# Designing a minibinder for a DUF4143 domain-containing protein

The target is a DUF4143 domain-containing protein from Bacillota.

Target sequence: MITERILEEVRGRMLEDIVLLETTRALSKRYRVFKLAFRIGEFDMVIYDKDTDTCAAYEIKHSSEYAREQARHLMDEEKLALTSNRYGTLIGRYVLYLGEDMDTENGIAYRNAEQFLKNLPEITLVSGLEETVSEDENPRRSGGRRTDYYFDSL

Starting binder, the first template: MDDFFRFLRFLLKRRRRRRGDDDENEYLKRLIERLRRLLEEILSDPSASEEELEELFEEFSRFMKRLRERRRR

All structures and outcomes here come from computation, not from laboratory measurement.

## Helix 1 and the amino terminus

Problem: Binder Leu8, in helix 1, only grazes target Met14 and Ile18. What does L8A do?

Solution: Computed binding goes down. The mutant cannot be placed reliably on the target, so its contacts and the cause are uncertain.

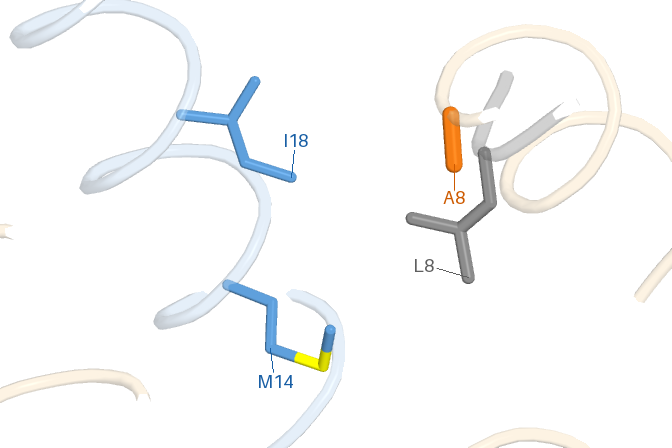
L8A overlaid on the template's pose near target Met14 and Ile18, with the old side chain gray, the new one orange and target residues blue. Throughout, dashed lines are the polar contacts of just the one model drawn; the text goes by what most predictions agree on, which may be fewer bonds.

Problem: How does L8Q fare, with polar glutamine replacing that leucine beside target Met14 and Ile18?

Solution: It is a poorer predicted binder, again with an uncertain placement. Both results suggest that leucine's nonpolar bulk matters, perhaps to the binder's own fold.

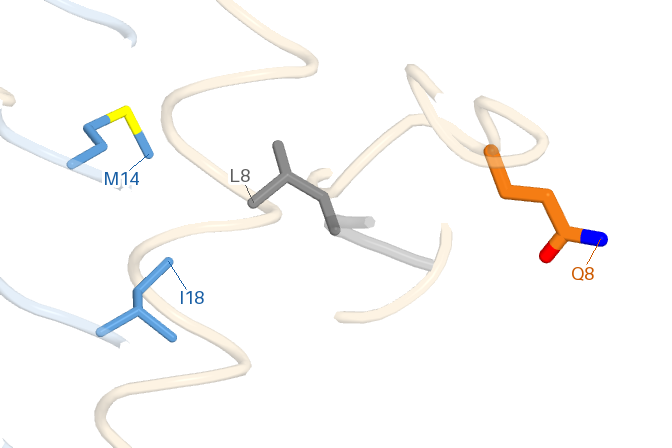
L8Q overlaid on the template's pose near target Met14 and Ile18.

Problem: Binder Phe10, in helix 1, rests on target Glu114, Leu117 and Lys118. What follows from F10W?

Solution: Computed binding holds about level. Tryptophan meets the same residues, so this patch seems to accept either ring, although some contacts elsewhere lapse. The template keeps Phe10.

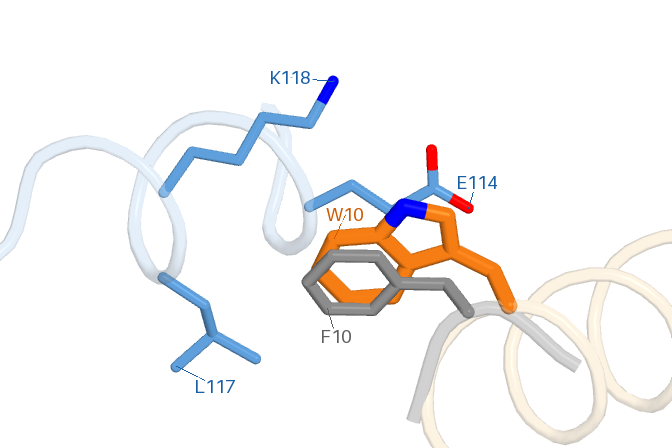
F10W with target Glu114, Leu117 and Lys118.

Problem: The binder's terminal Met1 lies against target Arg11. Does M1Y matter?

Solution: Predicted binding is much the same, and Met1 stays. Tyrosine also lies against target Arg11, apparently an even trade.

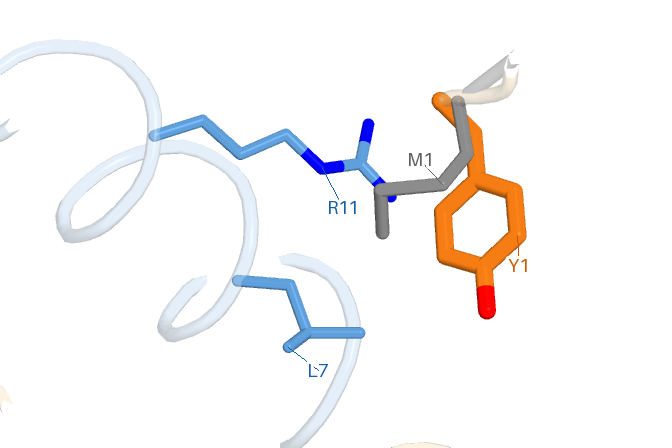
M1Y with target Leu7 and Arg11.

## Helix 3 and the target's acidic residues

Problem: In binder helix 1, Arg14 forms a salt bridge with target Glu22 and a hydrogen bond to the target's Leu117 backbone. In helix 3, Ser61 hydrogen-bonds to target Asp17, while Arg68 pairs with that aspartate and touches target Leu20 and Leu21. What do R14L, S61H and R68L do together?

Solution: Computed binding goes up, and this mutant becomes the template. Leu14 touches target Leu117, His61 bonds to target Asp17, and Leu68 meets target Leu21 and Tyr150. Binder Arg18 takes over the backbone hydrogen bond. Nonpolar packing may outweigh the lost salt bridges, but no single substitution can be credited.

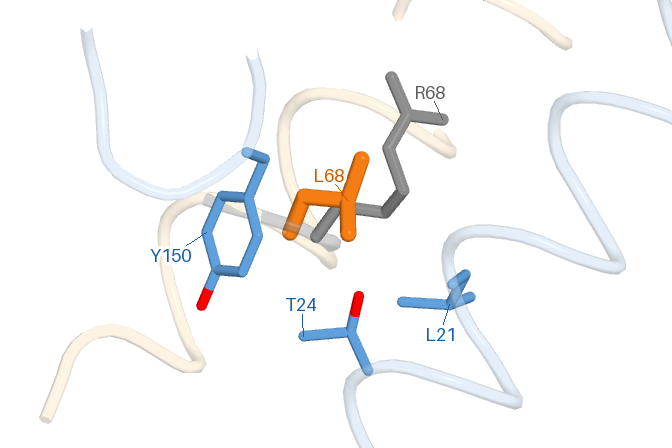
R68L, with the old binder overlaid on the new pose, near target Leu21, Thr24 and Tyr150.

Problem: Binder Glu54, in helix 3, just brushes target Ile6. What comes of E54M?

Solution: A predicted gain puts Met54 into the template. It touches target Ile6 and Val10 only lightly, so the benefit may come from removing a charge beside nonpolar residues.

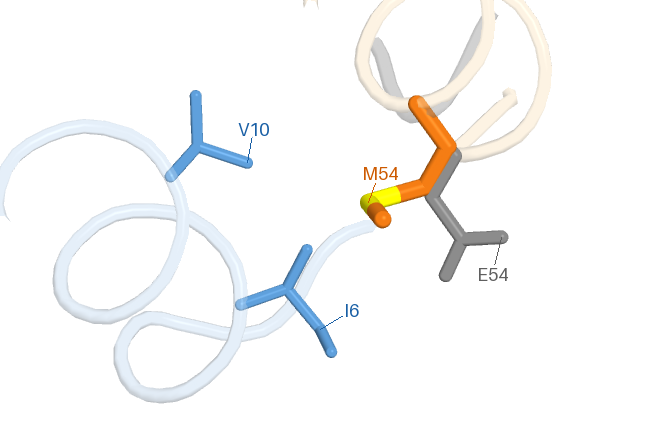
E54M with target Ile6 and Val10.

Problem: Binder Ser47, in the loop before helix 3, has no lasting target contact. What does S47D do?

Solution: Computed binding hardly moves, probably because aspartate also finds no stable partner. Ser47 is retained.

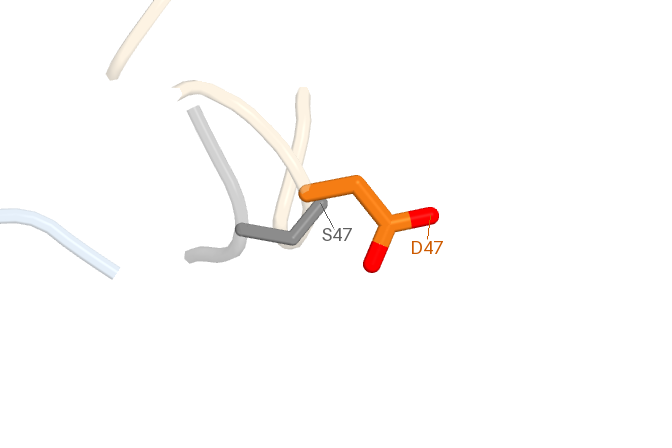
S47D, with no target residue near enough to draw.

## Around target Met14 and Glu22

Problem: Binder Phe4, in helix 1, sits against target Arg11, Met14 and His62. How does F4L fare?

Solution: The predicted loss is large. Leucine still reaches target Arg11 and Met14 but misses His62. This site seems to need the breadth of a ring as well as hydrophobicity.

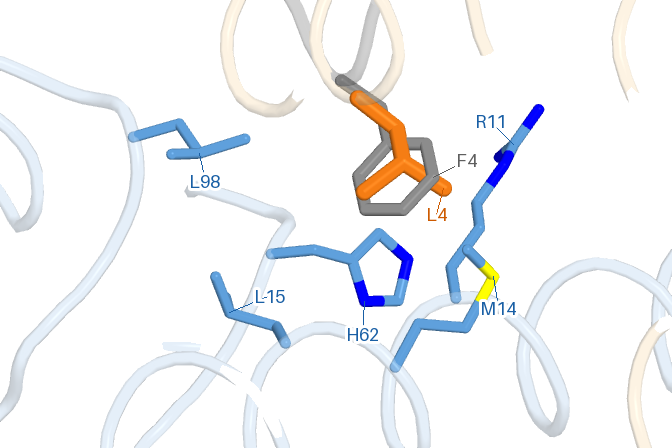
F4L with target Arg11, Met14, Leu15, His62 and Leu98.

Problem: Binder Arg15, in helix 1, forms a salt bridge with target Glu22 and lies near target Arg25. What happens with R15Y?

Solution: The mutant is a better predicted binder and becomes the template. The pose shifts, and Tyr15 leans on target Glu22 and hydrogen-bonds to it. Binder Arg18 gives up its backbone bond and inherits both the salt bridge and the nearness to target Arg25. Since repulsion may simply have moved, the added bonding to Glu22 is a plausible cause.

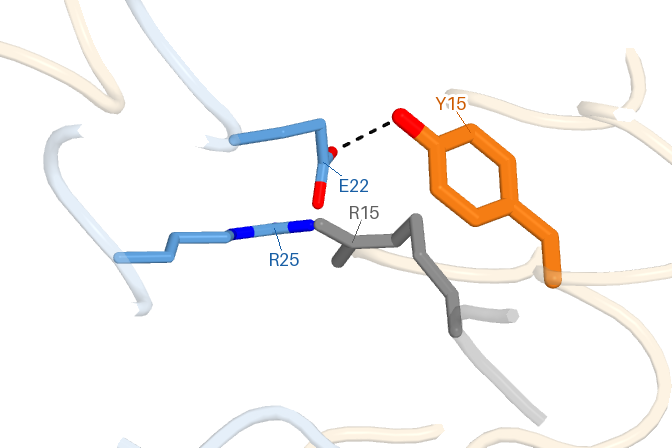
R15Y, with the old binder overlaid on the new pose, near target Glu22 and Arg25.

Problem: Binder Phe4 now touches target Arg11, Met14 and Leu98, and Phe10 covers target Glu114, Leu117 and Lys118. In helix 3, Phe57 meets target Val10, Arg13 and Met14. What do F4Y, F10S and F57L do together?

Solution: Computed binding goes down. Tyr4 bonds to the target's Arg11 backbone and trades Met14 for His62. Ser10 reaches only target Glu114, with a hydrogen bond, while Leu57 keeps the same partners. The new bonds may not repay the lost aromatic packing, though the three effects cannot be separated here.

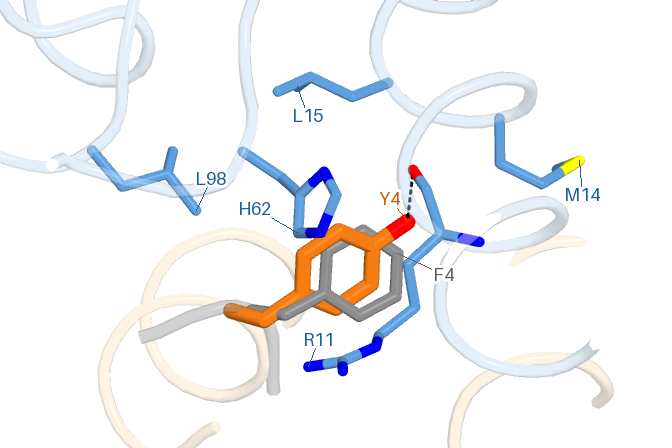
F4Y with target Arg11, Met14, His62 and Leu98.

Problem: Binder Leu11, in helix 1, presses on target Ile18. What is the effect of L11K?

Solution: Computed binding drops sharply, even though lysine still touches target Ile18 and adds a salt bridge to Glu22. Burying a charge beside isoleucine probably costs more than the pairing returns.

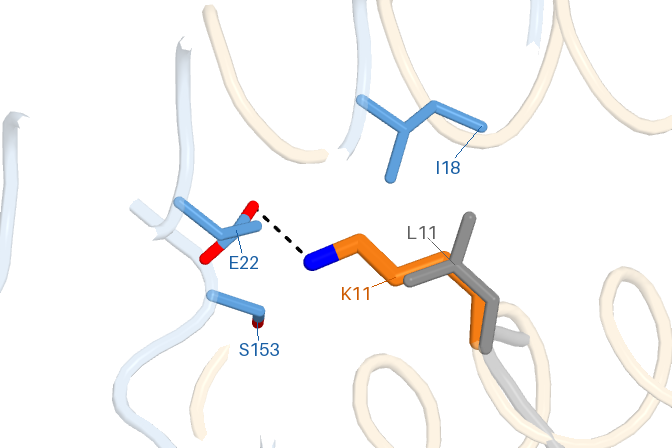
L11K with target Ile18, Glu22 and Ser153.

## Along the target's amino-terminal helical stretch

Problem: Binder Ile42, in helix 2, contacts target Leu7. Does I42V make a difference?

Solution: Predicted binding is essentially unchanged, and Ile42 stays. Valine still reaches target Leu7, so the extra carbon seems dispensable.

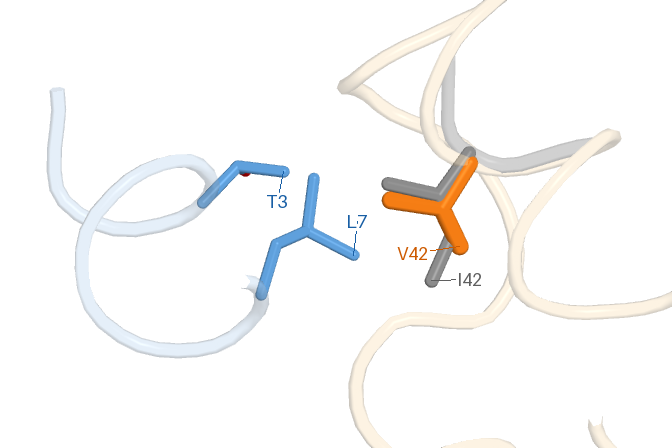
I42V with target Thr3 and Leu7.

Problem: Binder Phe4 meets target Arg11, Met14 and Leu98, Leu8 now rests on target Met14, and Leu67 in helix 3 touches target Leu21. What follows from F4Q, L8M and L67W?

Solution: This is a far poorer predicted binder, with a shifted pose. Gln4 retains only target Arg11, Met8 stays on target Met14, and Trp67 spans target Leu21, Thr24 and Arg25. Binder Asp3 and Phe7 also leave target Leu98. Losing the Phe4 ring is a likely contributor, given F4L, but is not isolated here.

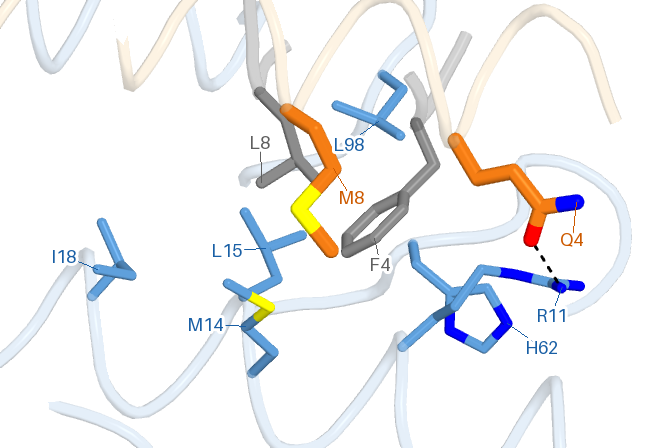
F4Q and L8M with target Arg11, Met14, Ile18 and Leu98.

Problem: Binder Phe57 lies across target Val10, Arg13 and Met14. What does F57L do alone?

Solution: It brings a predicted loss. Leucine keeps those partners, but the binder shifts, and its Phe7, Leu8 and Met64 lose target Ala113, Met14 and Ile18, respectively. The ring may help seat helices 1 and 3.

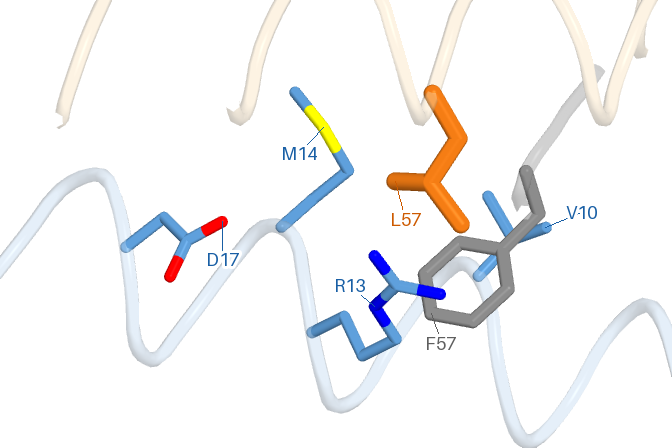
F57L with target Val10, Arg13, Met14 and Asp17.

Problem: Binder Met64, in helix 3, touches target Asp17, Ile18 and Leu21. How does M64A fare?

Solution: Computed binding stays about even, and the template keeps Met64. Alanine only skims target Leu21, while binder Leu68 picks up target Tyr150. The contacts do not readily explain this tolerance.

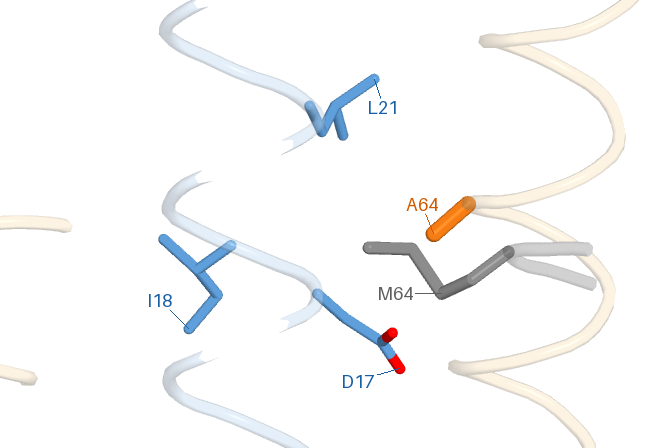
M64A with target Asp17, Ile18 and Leu21.

## The ends of helices 1 and 3

Problem: Binder Leu14, in helix 1, no longer holds a consistent target contact. What does L14M do?

Solution: The prediction is about the same, so Leu14 remains. Methionine reaches target Glu22 while binder Leu8 slips off target Met14, changes that may cancel.

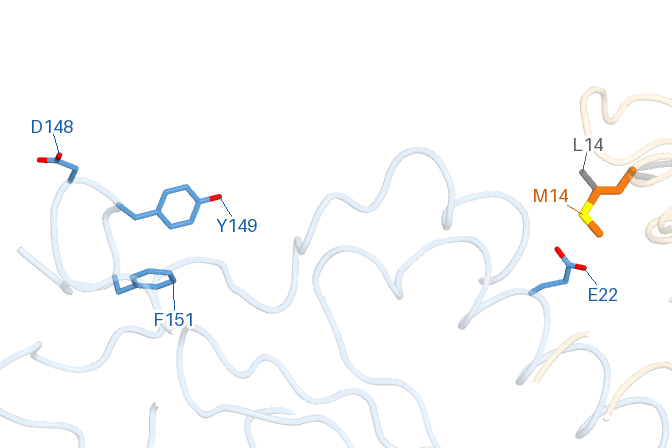
L14M with target Glu22, Asp148, Tyr149 and Phe151.

Problem: In binder helix 1, Asp3 touches target Leu98 and Arg6 grazes target Glu114. In helix 3, Leu68 rests on target Leu20, Leu21 and Thr24. What comes of D3E, R6Q and L68F?

Solution: Computed binding goes down steeply, and the pose moves. Glu3 has no stable partner, Gln6 still grazes target Glu114, and Phe68 keeps only target Thr24. Binder Arg72 loses target Val33 and Phe34. The ring may fit poorly where leucine nestled, but any of the substitutions could contribute.

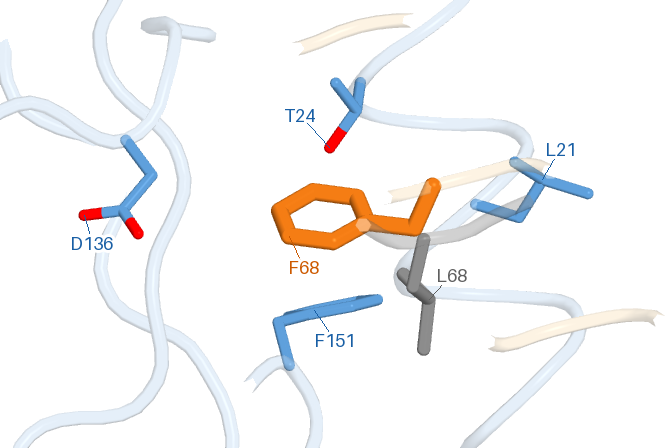
L68F, with the old binder overlaid on the new pose, near target Leu21, Thr24, Asp136 and Phe151.

Problem: With binder Leu14 still lacking a regular partner, what happens with L14W?

Solution: There is no clear predicted gain or loss, and the template stands. Tryptophan reaches target Glu22 and Leu117. Leucine, methionine and tryptophan perform alike, suggesting that packing here adds little.

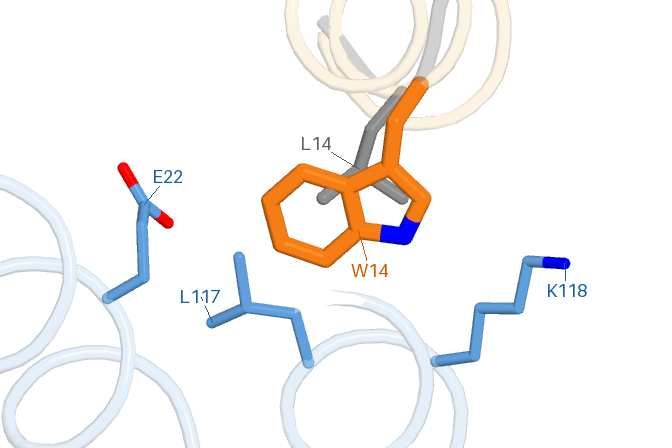
L14W, with the old binder overlaid on the new pose, near target Glu22, Leu117 and Lys118.

## The whole interface

The best design carries R14L, R15Y, E54M, S61H and R68L. It is a far better predicted binder than the start, with a confidently modelled interface.

Final sequence: MDDFFRFLRFLLKLYRRRRGDDDENEYLKRLIERLRRLLEEILSDPSASEEELMELFEEFHRFMKRLLERRRR

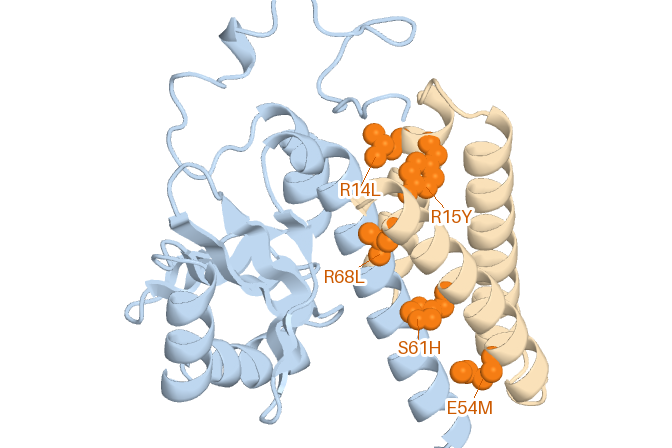
The final complex, with the target pale blue, the binder pale orange and side chains that differ from the start as orange spheres.

The predictions favor a nonpolar face laid along target Val10, Met14, Ile18 and Leu21, with phenylalanine at binder positions 4 and 57 and leucine at 8 and 11. Binder Phe7, never varied, and Phe10, replaceable by tryptophan, extend this face to target Glu114 and Leu117.

Around that core, they favor methionine over glutamate at binder position 54, beside target Ile6, and a hydrogen-bonding tyrosine at 15, facing target Glu22. Binder Leu14, His61 and Leu68 are supported only as a group, with the histidine bonding to target Asp17 and Leu68 covering target Leu20 and Leu21. Binder positions 1, 14, 42, 47 and 64 tolerate the single substitutions tried.

The predictions argue against shrinking the binder's rings at 4 and 57, making position 8 small or polar, or putting lysine at 11, even when it gains a salt bridge.